# Designing a Minibinder for an Acinetobacter BppU Domain Protein

Let's begin with the surface our binder covers. It belongs to a BppU N-terminal domain-containing protein from Acinetobacter, and it consists mostly of β-strands, with exposed backbone edges and a mix of aromatic, aliphatic and charged side chains.

Here is the target, which may be a single domain of the protein: MNVNEYLIKTGNPFSLLFILRNGKTREPVEITDEMHFTSTIINNLGHVIAECEVVICDQVTKKGGVLFKVDQTVTKRWKAGTAVADIKLAINGQERNSGNYSFKIEKSIS

And here is our starting minibinder, 82 residues long: DLDLDLEPVVPVGQDVSRIEVRLVRPADDPDDSLFRFRFFNANGRELFSVTVPAAQAAAAYRSLEDDGAEIEVPLATLRFNQ

Binder strand 1 pairs with the target's backbone at L17, I19 and R21, and binder strand 4 pairs with it at E5 and L7. Strand 5 and the loop after it lie against the target from R96 to Y101.

Every structure and every effect on binding here is a computer prediction, with nothing measured. Each variant is built on the best design so far, the current lead, and compared with it.

## 1. L4I/V50K

We start with L4I/V50K, which is strongly disfavored by the calculation. In the starting design, binder L4 on strand 1 rests against target L20 and V29, while binder V50 on strand 4 meets target Y6. The variant cannot be placed reliably, so we have no new contacts to inspect. A charge beside Y6 could be costly, as could a reshaped side chain at position 4, but we cannot separate the two.

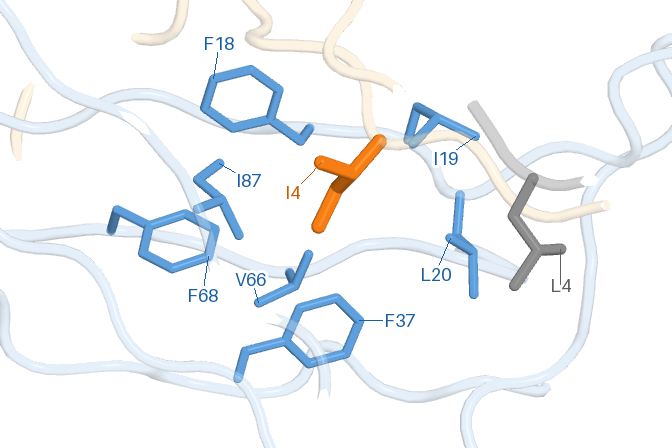
L4I, with the variant laid onto the earlier pose, shows the old side chain in gray, the new one in orange, and target residues including F18, L20 and F37 in blue. In every panel, a dashed line is a polar contact in that particular model; a bond that most other predictions lack is treated as absent in the text.

## 2. R36K/V50T

R36K/V50T is predicted to destabilize the complex severely. Binder R36, on strand 3, only grazes target L7 and E106, and V50 again starts out against target Y6. No trustworthy arrangement emerges for the variant. Threonine keeps valine's shape but trades a methyl for a hydroxyl, so added polarity is a plausible cause, although R36K may contribute.

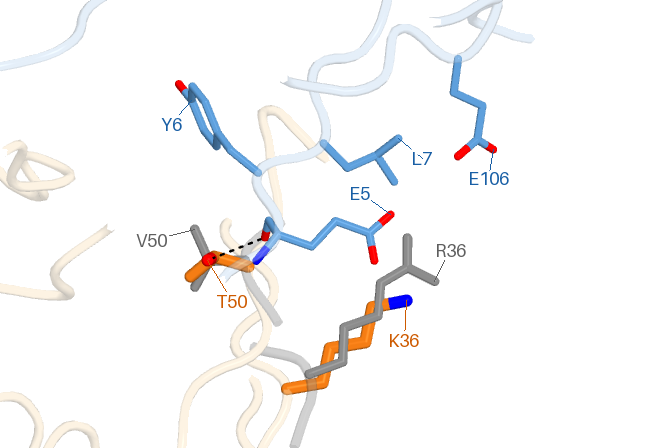
V50T and R36K are shown with target E5, Y6, L7 and E106.

## 3. F48L/L78V

With F48L/L78V, affinity is expected to fall sharply. Binder F48 on strand 4 lies against target Y6, and binder L78 on strand 5 nestles among target F18, I87, S98 and Y101. Both replacements are hydrophobic but smaller, and the binder's position becomes uncertain. We can infer that at least one of these sites needs a particular size or shape.

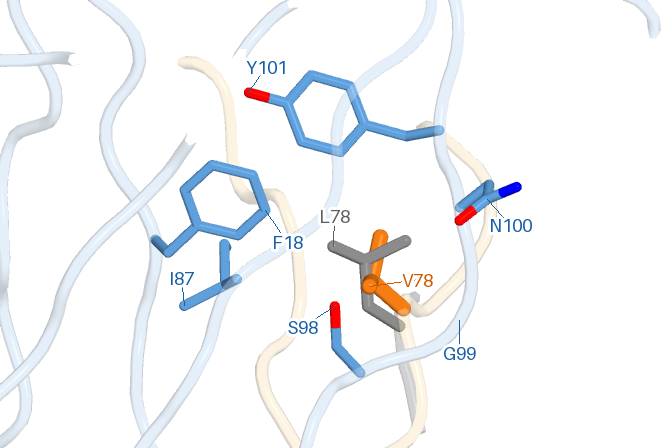
L78V appears among target F18, I87, S98 and Y101.

## 4. P74K

The single mutation P74K is favored by the calculation. The binder's proline, on strand 5, has no lasting contact with the target, whereas the lysine makes a backbone hydrogen bond to target N4. Replacing proline frees a backbone NH and relaxes the local geometry, so the benefit may owe more to the main chain than to the charge. This variant becomes the current lead.

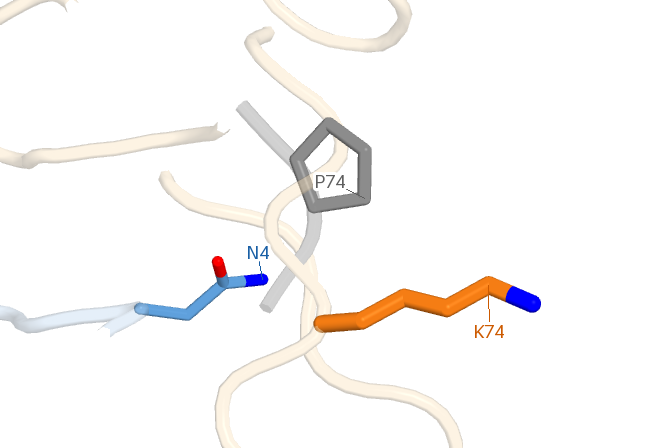
P74K is shown beside target N4, with the old binder laid onto the new pose.

## 5. V9G/P26D

Next comes V9G/P26D, expected to reduce affinity greatly. Binder V9, on strand 1, pairs its backbone with target L17 and leans on that side chain, while binder P26 sits in a loop without persistent target contact. The variant has no dependable bound structure. Glycine removes the side chain and forms strands poorly, which makes V9G the likelier suspect, though it is not tested alone.

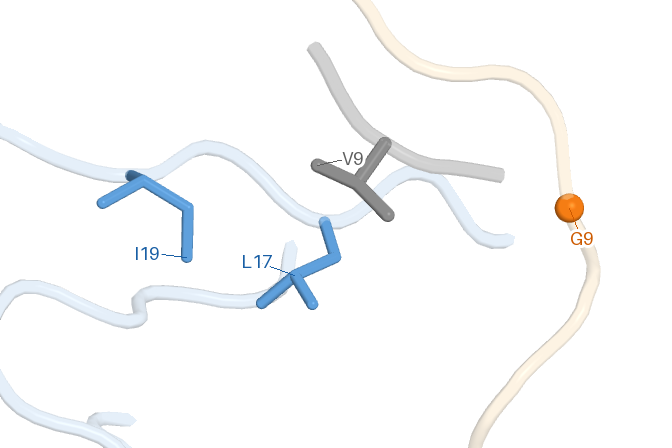
V9G is shown near target L17 and I19, with the variant laid onto the earlier pose.

## 6. D5N/R79G

The calculation heavily disfavors D5N/R79G. On binder strand 1, asparagine keeps the backbone pairing of D5 with target R21, but being neutral, it loses the salt bridge to target R26. On strand 5, binder R79 pairs with the backbone of target G99; glycine gives up that bond and merely brushes target N97, S98 and G99. Either loss could account for the result.

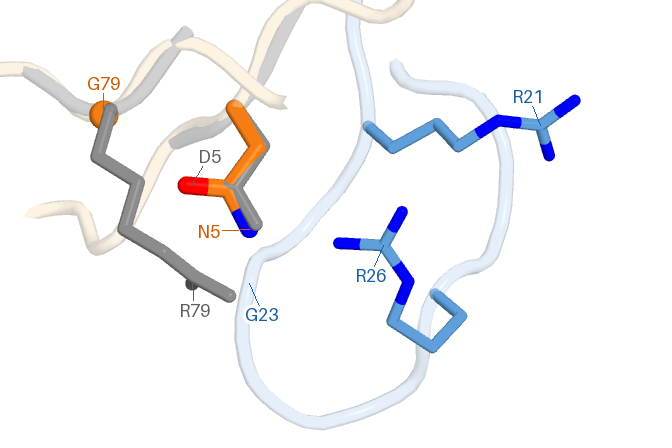
This view of the D5N/R79G variant includes target R21, G23 and R26.

## 7. V9Y

V9Y, on its own, is predicted to stabilize the complex. The tyrosine preserves both the backbone bond and the side-chain contact with target L17, and it also reaches target I19. Elsewhere, binder L75 loses touch with target Y6. Because L17 and I19 project from the same face of their strand, a broad ring can cover both, which probably explains the gain. V9Y joins P74K in the current lead.

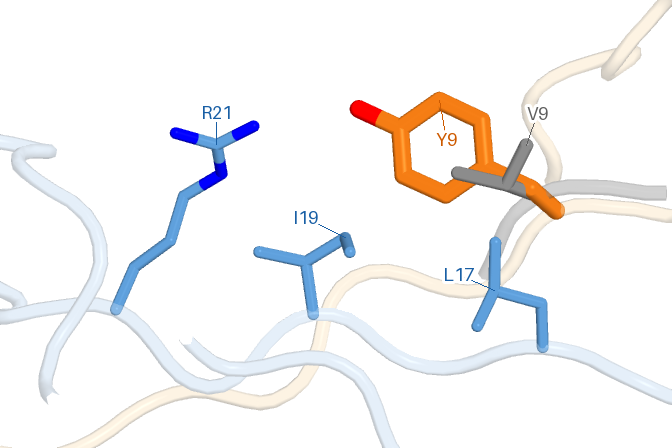
V9Y is drawn alongside target L17, I19 and R21.

## 8. F48Q/A58V

For F48Q/A58V, the prediction is a large destabilization. Binder F48 now contacts both Y6 and I8 of the target, whereas A58, in the binder's helix, makes no consistent contact. Where the variant would sit is unclear. Polar glutamine seems a poor substitute for a ring on this hydrophobic patch. That fits the earlier F48L result, though each comes with a second mutation.

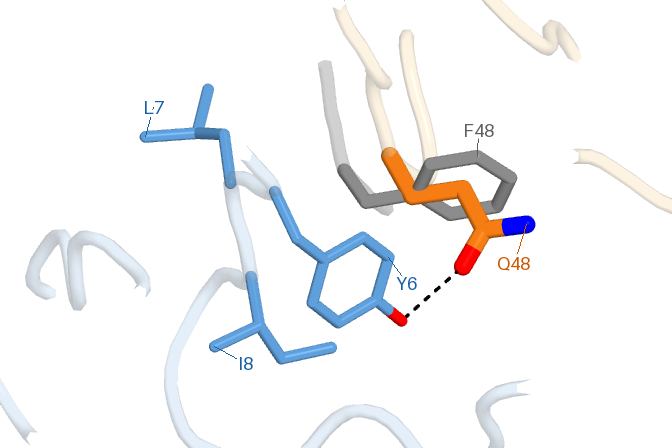
F48Q is shown with target Y6, L7 and I8.

## 9. P11A/L78I

P11A/L78I is expected to reduce affinity. Binder P11, on strand 1, covers target S15 and L16, but alanine only skims target L17. At binder position 78, isoleucine keeps target S98 and Y101 and adds G99, yet lets go of F18 and I87. Binder Y9 also slips off the side chain of target L17.

New contacts do form, from binder R45 to target N12 and from binder L75 to target Y6 and L16. Apparently they do not make up for the lost hydrophobic coverage.

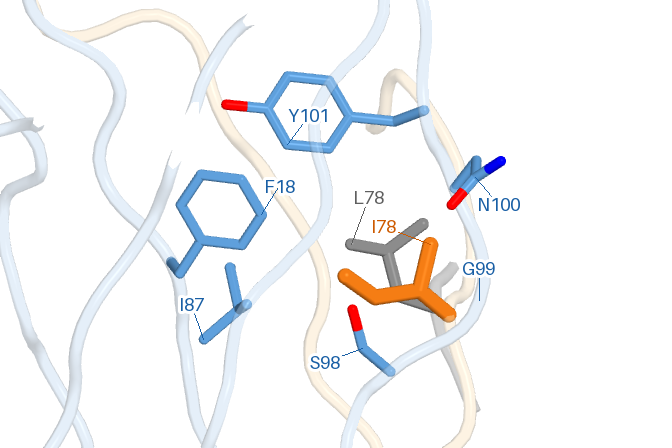
L78I is shown with target F18, I87, S98, G99 and Y101.

## 10. P8M/V73I

Now take P8M/V73I, which is expected to enhance affinity. On binder strand 1, P8 touches target F18 alone, while the longer, flexible methionine extends to L16 and Y101 as well. Binder position 73, on strand 5, has no stable target contact before or after. Binder L75 regains target Y6, while binder L6 and F80 lose target F37 and I87, respectively.

Methionine's reach is a tempting explanation, but V73I could act through the binder's own fold. Both mutations go forward in the current lead.

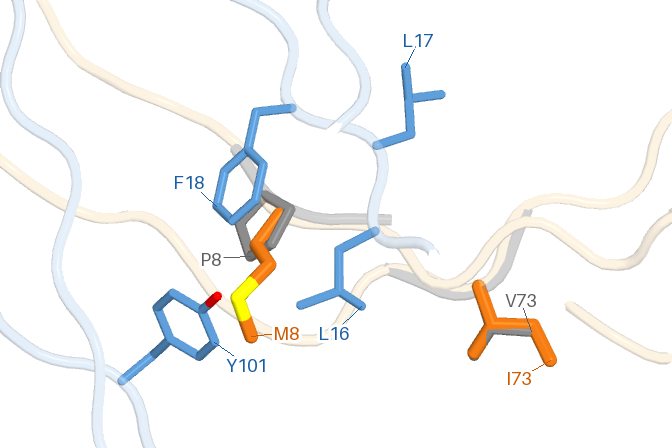
The P8M/V73I variant is shown with target L16, L17, F18 and Y101.

## 11. E7Y/S49D

E7Y/S49D is predicted to destabilize the complex markedly. Binder E7 pairs with the backbone of target I19 and forms salt bridges to target R21 and R26. Tyrosine hydrogen-bonds to R21 and lies over L17 and I19, but the salt bridges vanish and its backbone partner becomes L17.

Notice that its neighbors move too: binder D3 now pairs with target R21, and binder D1 takes over target G23. This stretch has slid by two residues, suggesting that the glutamate helps set the strand's register. On strand 4, binder D49 keeps serine's backbone bond to target L7 and adds contact there, though its charge could carry a separate cost.

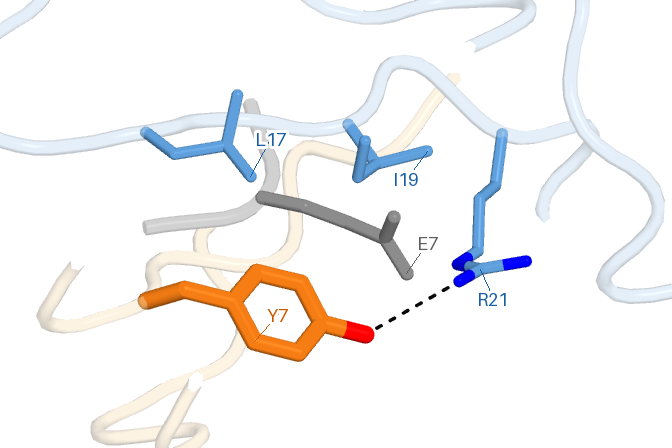
E7Y is shown with target L17, I19 and R21, with the old binder laid onto the new pose.

## 12. D3A/E46D

The calculation favors D3A/E46D. Both positions are in binder loops. Alanine retains the backbone bond to target G23, while its close contact shifts from G23 to K24. Aspartate at position 46 keeps glutamate's contact with target K9 and its backbone bond to target N12, and adds a salt bridge to K9. The shorter acid may position its charge better, although neither mutation is tested alone. The current lead takes on both.

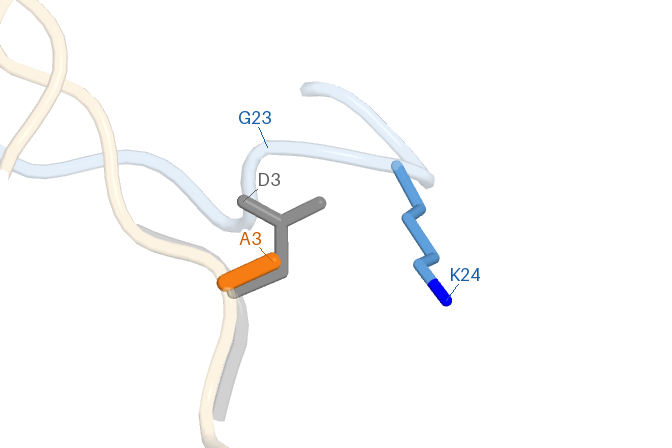
D3A is drawn next to target G23 and K24.

## 13. Y9G/L75A

A steep drop in affinity is expected for Y9G/L75A. In the current lead, binder Y9 spans target L17 and I19, and binder L75, on strand 5, sits against target Y6. With both cut back, the complex cannot be modelled with confidence. The outcome echoes V9G and suggests that position 9 needs a side chain, but L75A may share the blame.

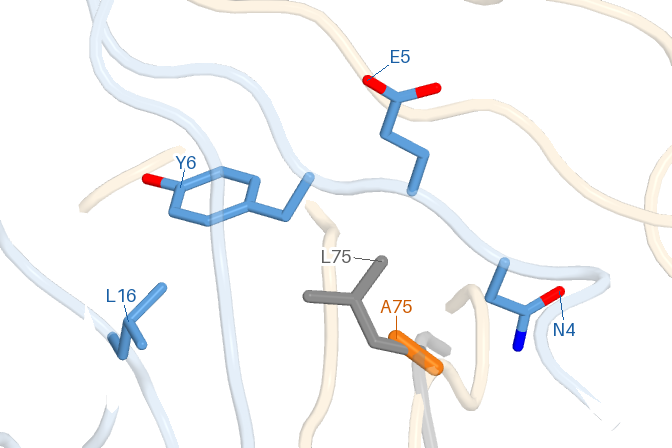
L75A is shown near target N4, E5, Y6 and L16.

## 14. L6Y

L6Y alone is disfavored by the calculation. Binder L6, on strand 1, fits among target F18, L20 and I87. Tyrosine keeps those neighbors and adds F37 and S98, while binder L78 loses its own contact with S98. So touching more of the target need not help: the larger ring may crowd the site, or its hydroxyl may be awkward to bury.

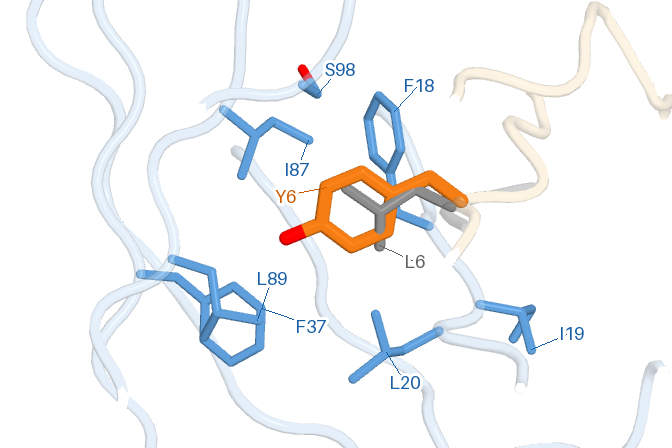
L6Y appears among target F18, L20, F37, I87 and S98.

## 15. D5N/V50K

D5N/V50K is predicted to destabilize the complex substantially. Once again, binder N5 keeps the backbone bond to target R21 but forfeits the salt bridge to R26. Binder V50 by now only grazes target E5 and Y6, and lysine instead lies against target N4, hydrogen-bonding to its backbone.

Around it, binder R45 and L47 lose hydrogen bonds to the backbone of target T10 and K9, and binder P53 leaves target V3. Lysine may be disturbing the pairing along strand 4, but the missing salt bridge could matter just as much.

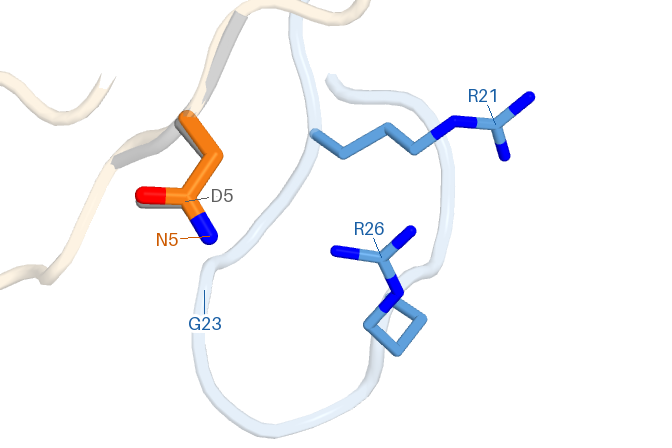
D5N is shown with target R21, G23 and R26.

## 16. A3D/M8E

A3D/M8E leaves predicted affinity essentially unchanged. The restored aspartate keeps the backbone bond to target G23 and moves its close contact back from K24 to G23. Glutamate at binder position 8 holds target F18 but loses Y101, while binder L4 picks up target V29. Both positions seem tolerant, unless their effects cancel, so we should be cautious about crediting A3 or M8 for earlier gains. The current lead stays.

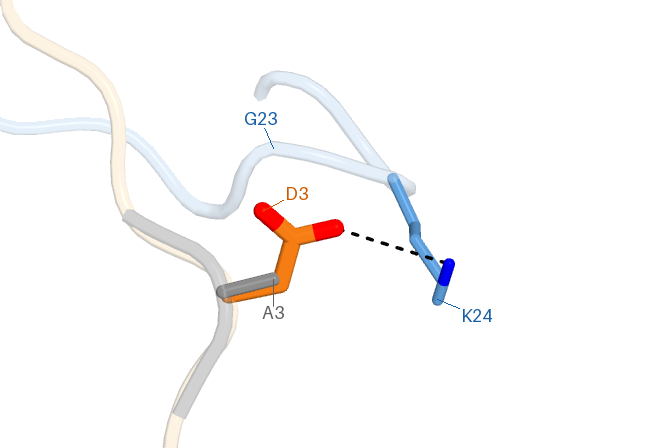
A3D is drawn beside target G23 and K24.

## What this target wants from a binder

The best design overall carries D3A/P8M/V9Y/E46D/V73I/P74K. The calculation strongly favors it over the start, and its interface is predicted with confidence.

Here is its sequence: DLALDLEMYVPVGQDVSRIEVRLVRPADDPDDSLFRFRFFNANGRDLFSVTVPAAQAAAAYRSLEDDGAEIEIKLATLRFNQ

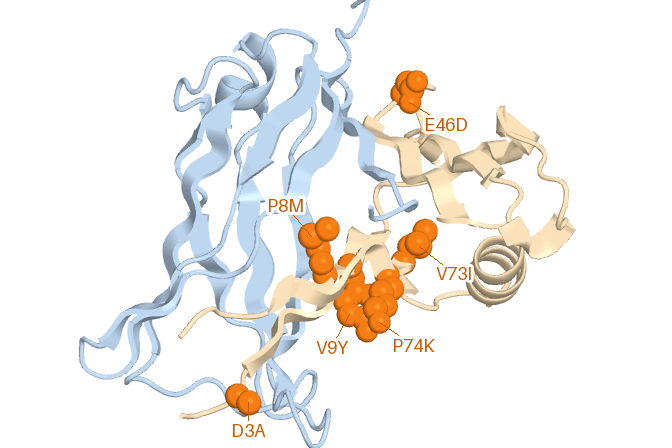
The whole final complex shows the target in pale blue, the binder in pale orange, and the side chains that differ from the start as orange spheres.

The predictions favor a binder that extends the target's sheets, pairing backbones through strand 1, strand 4 and the stretch around binder R79. On that framework, they favor tyrosine at binder position 9 to cover target L17 and I19, leucine over tyrosine at position 6, and lysine over proline at position 74. Single mutations support each of those choices.

The remaining preferences are inferred from paired mutations. The predictions favor acids at binder positions 5 and 7, facing target R26 and R21, and aspartate at 46, facing target K9. They also favor keeping binder F48, V50 and L75 around target Y6, and binder L78 beside target F18 and Y101. Positions 3 and 8 appear to allow more freedom.

What to avoid, on these predictions, is glycine in the pairing strands, removing the acids that face the target's arginines, polar side chains at binder positions 48 and 50, and β-branched substitutes for the leucine at 78.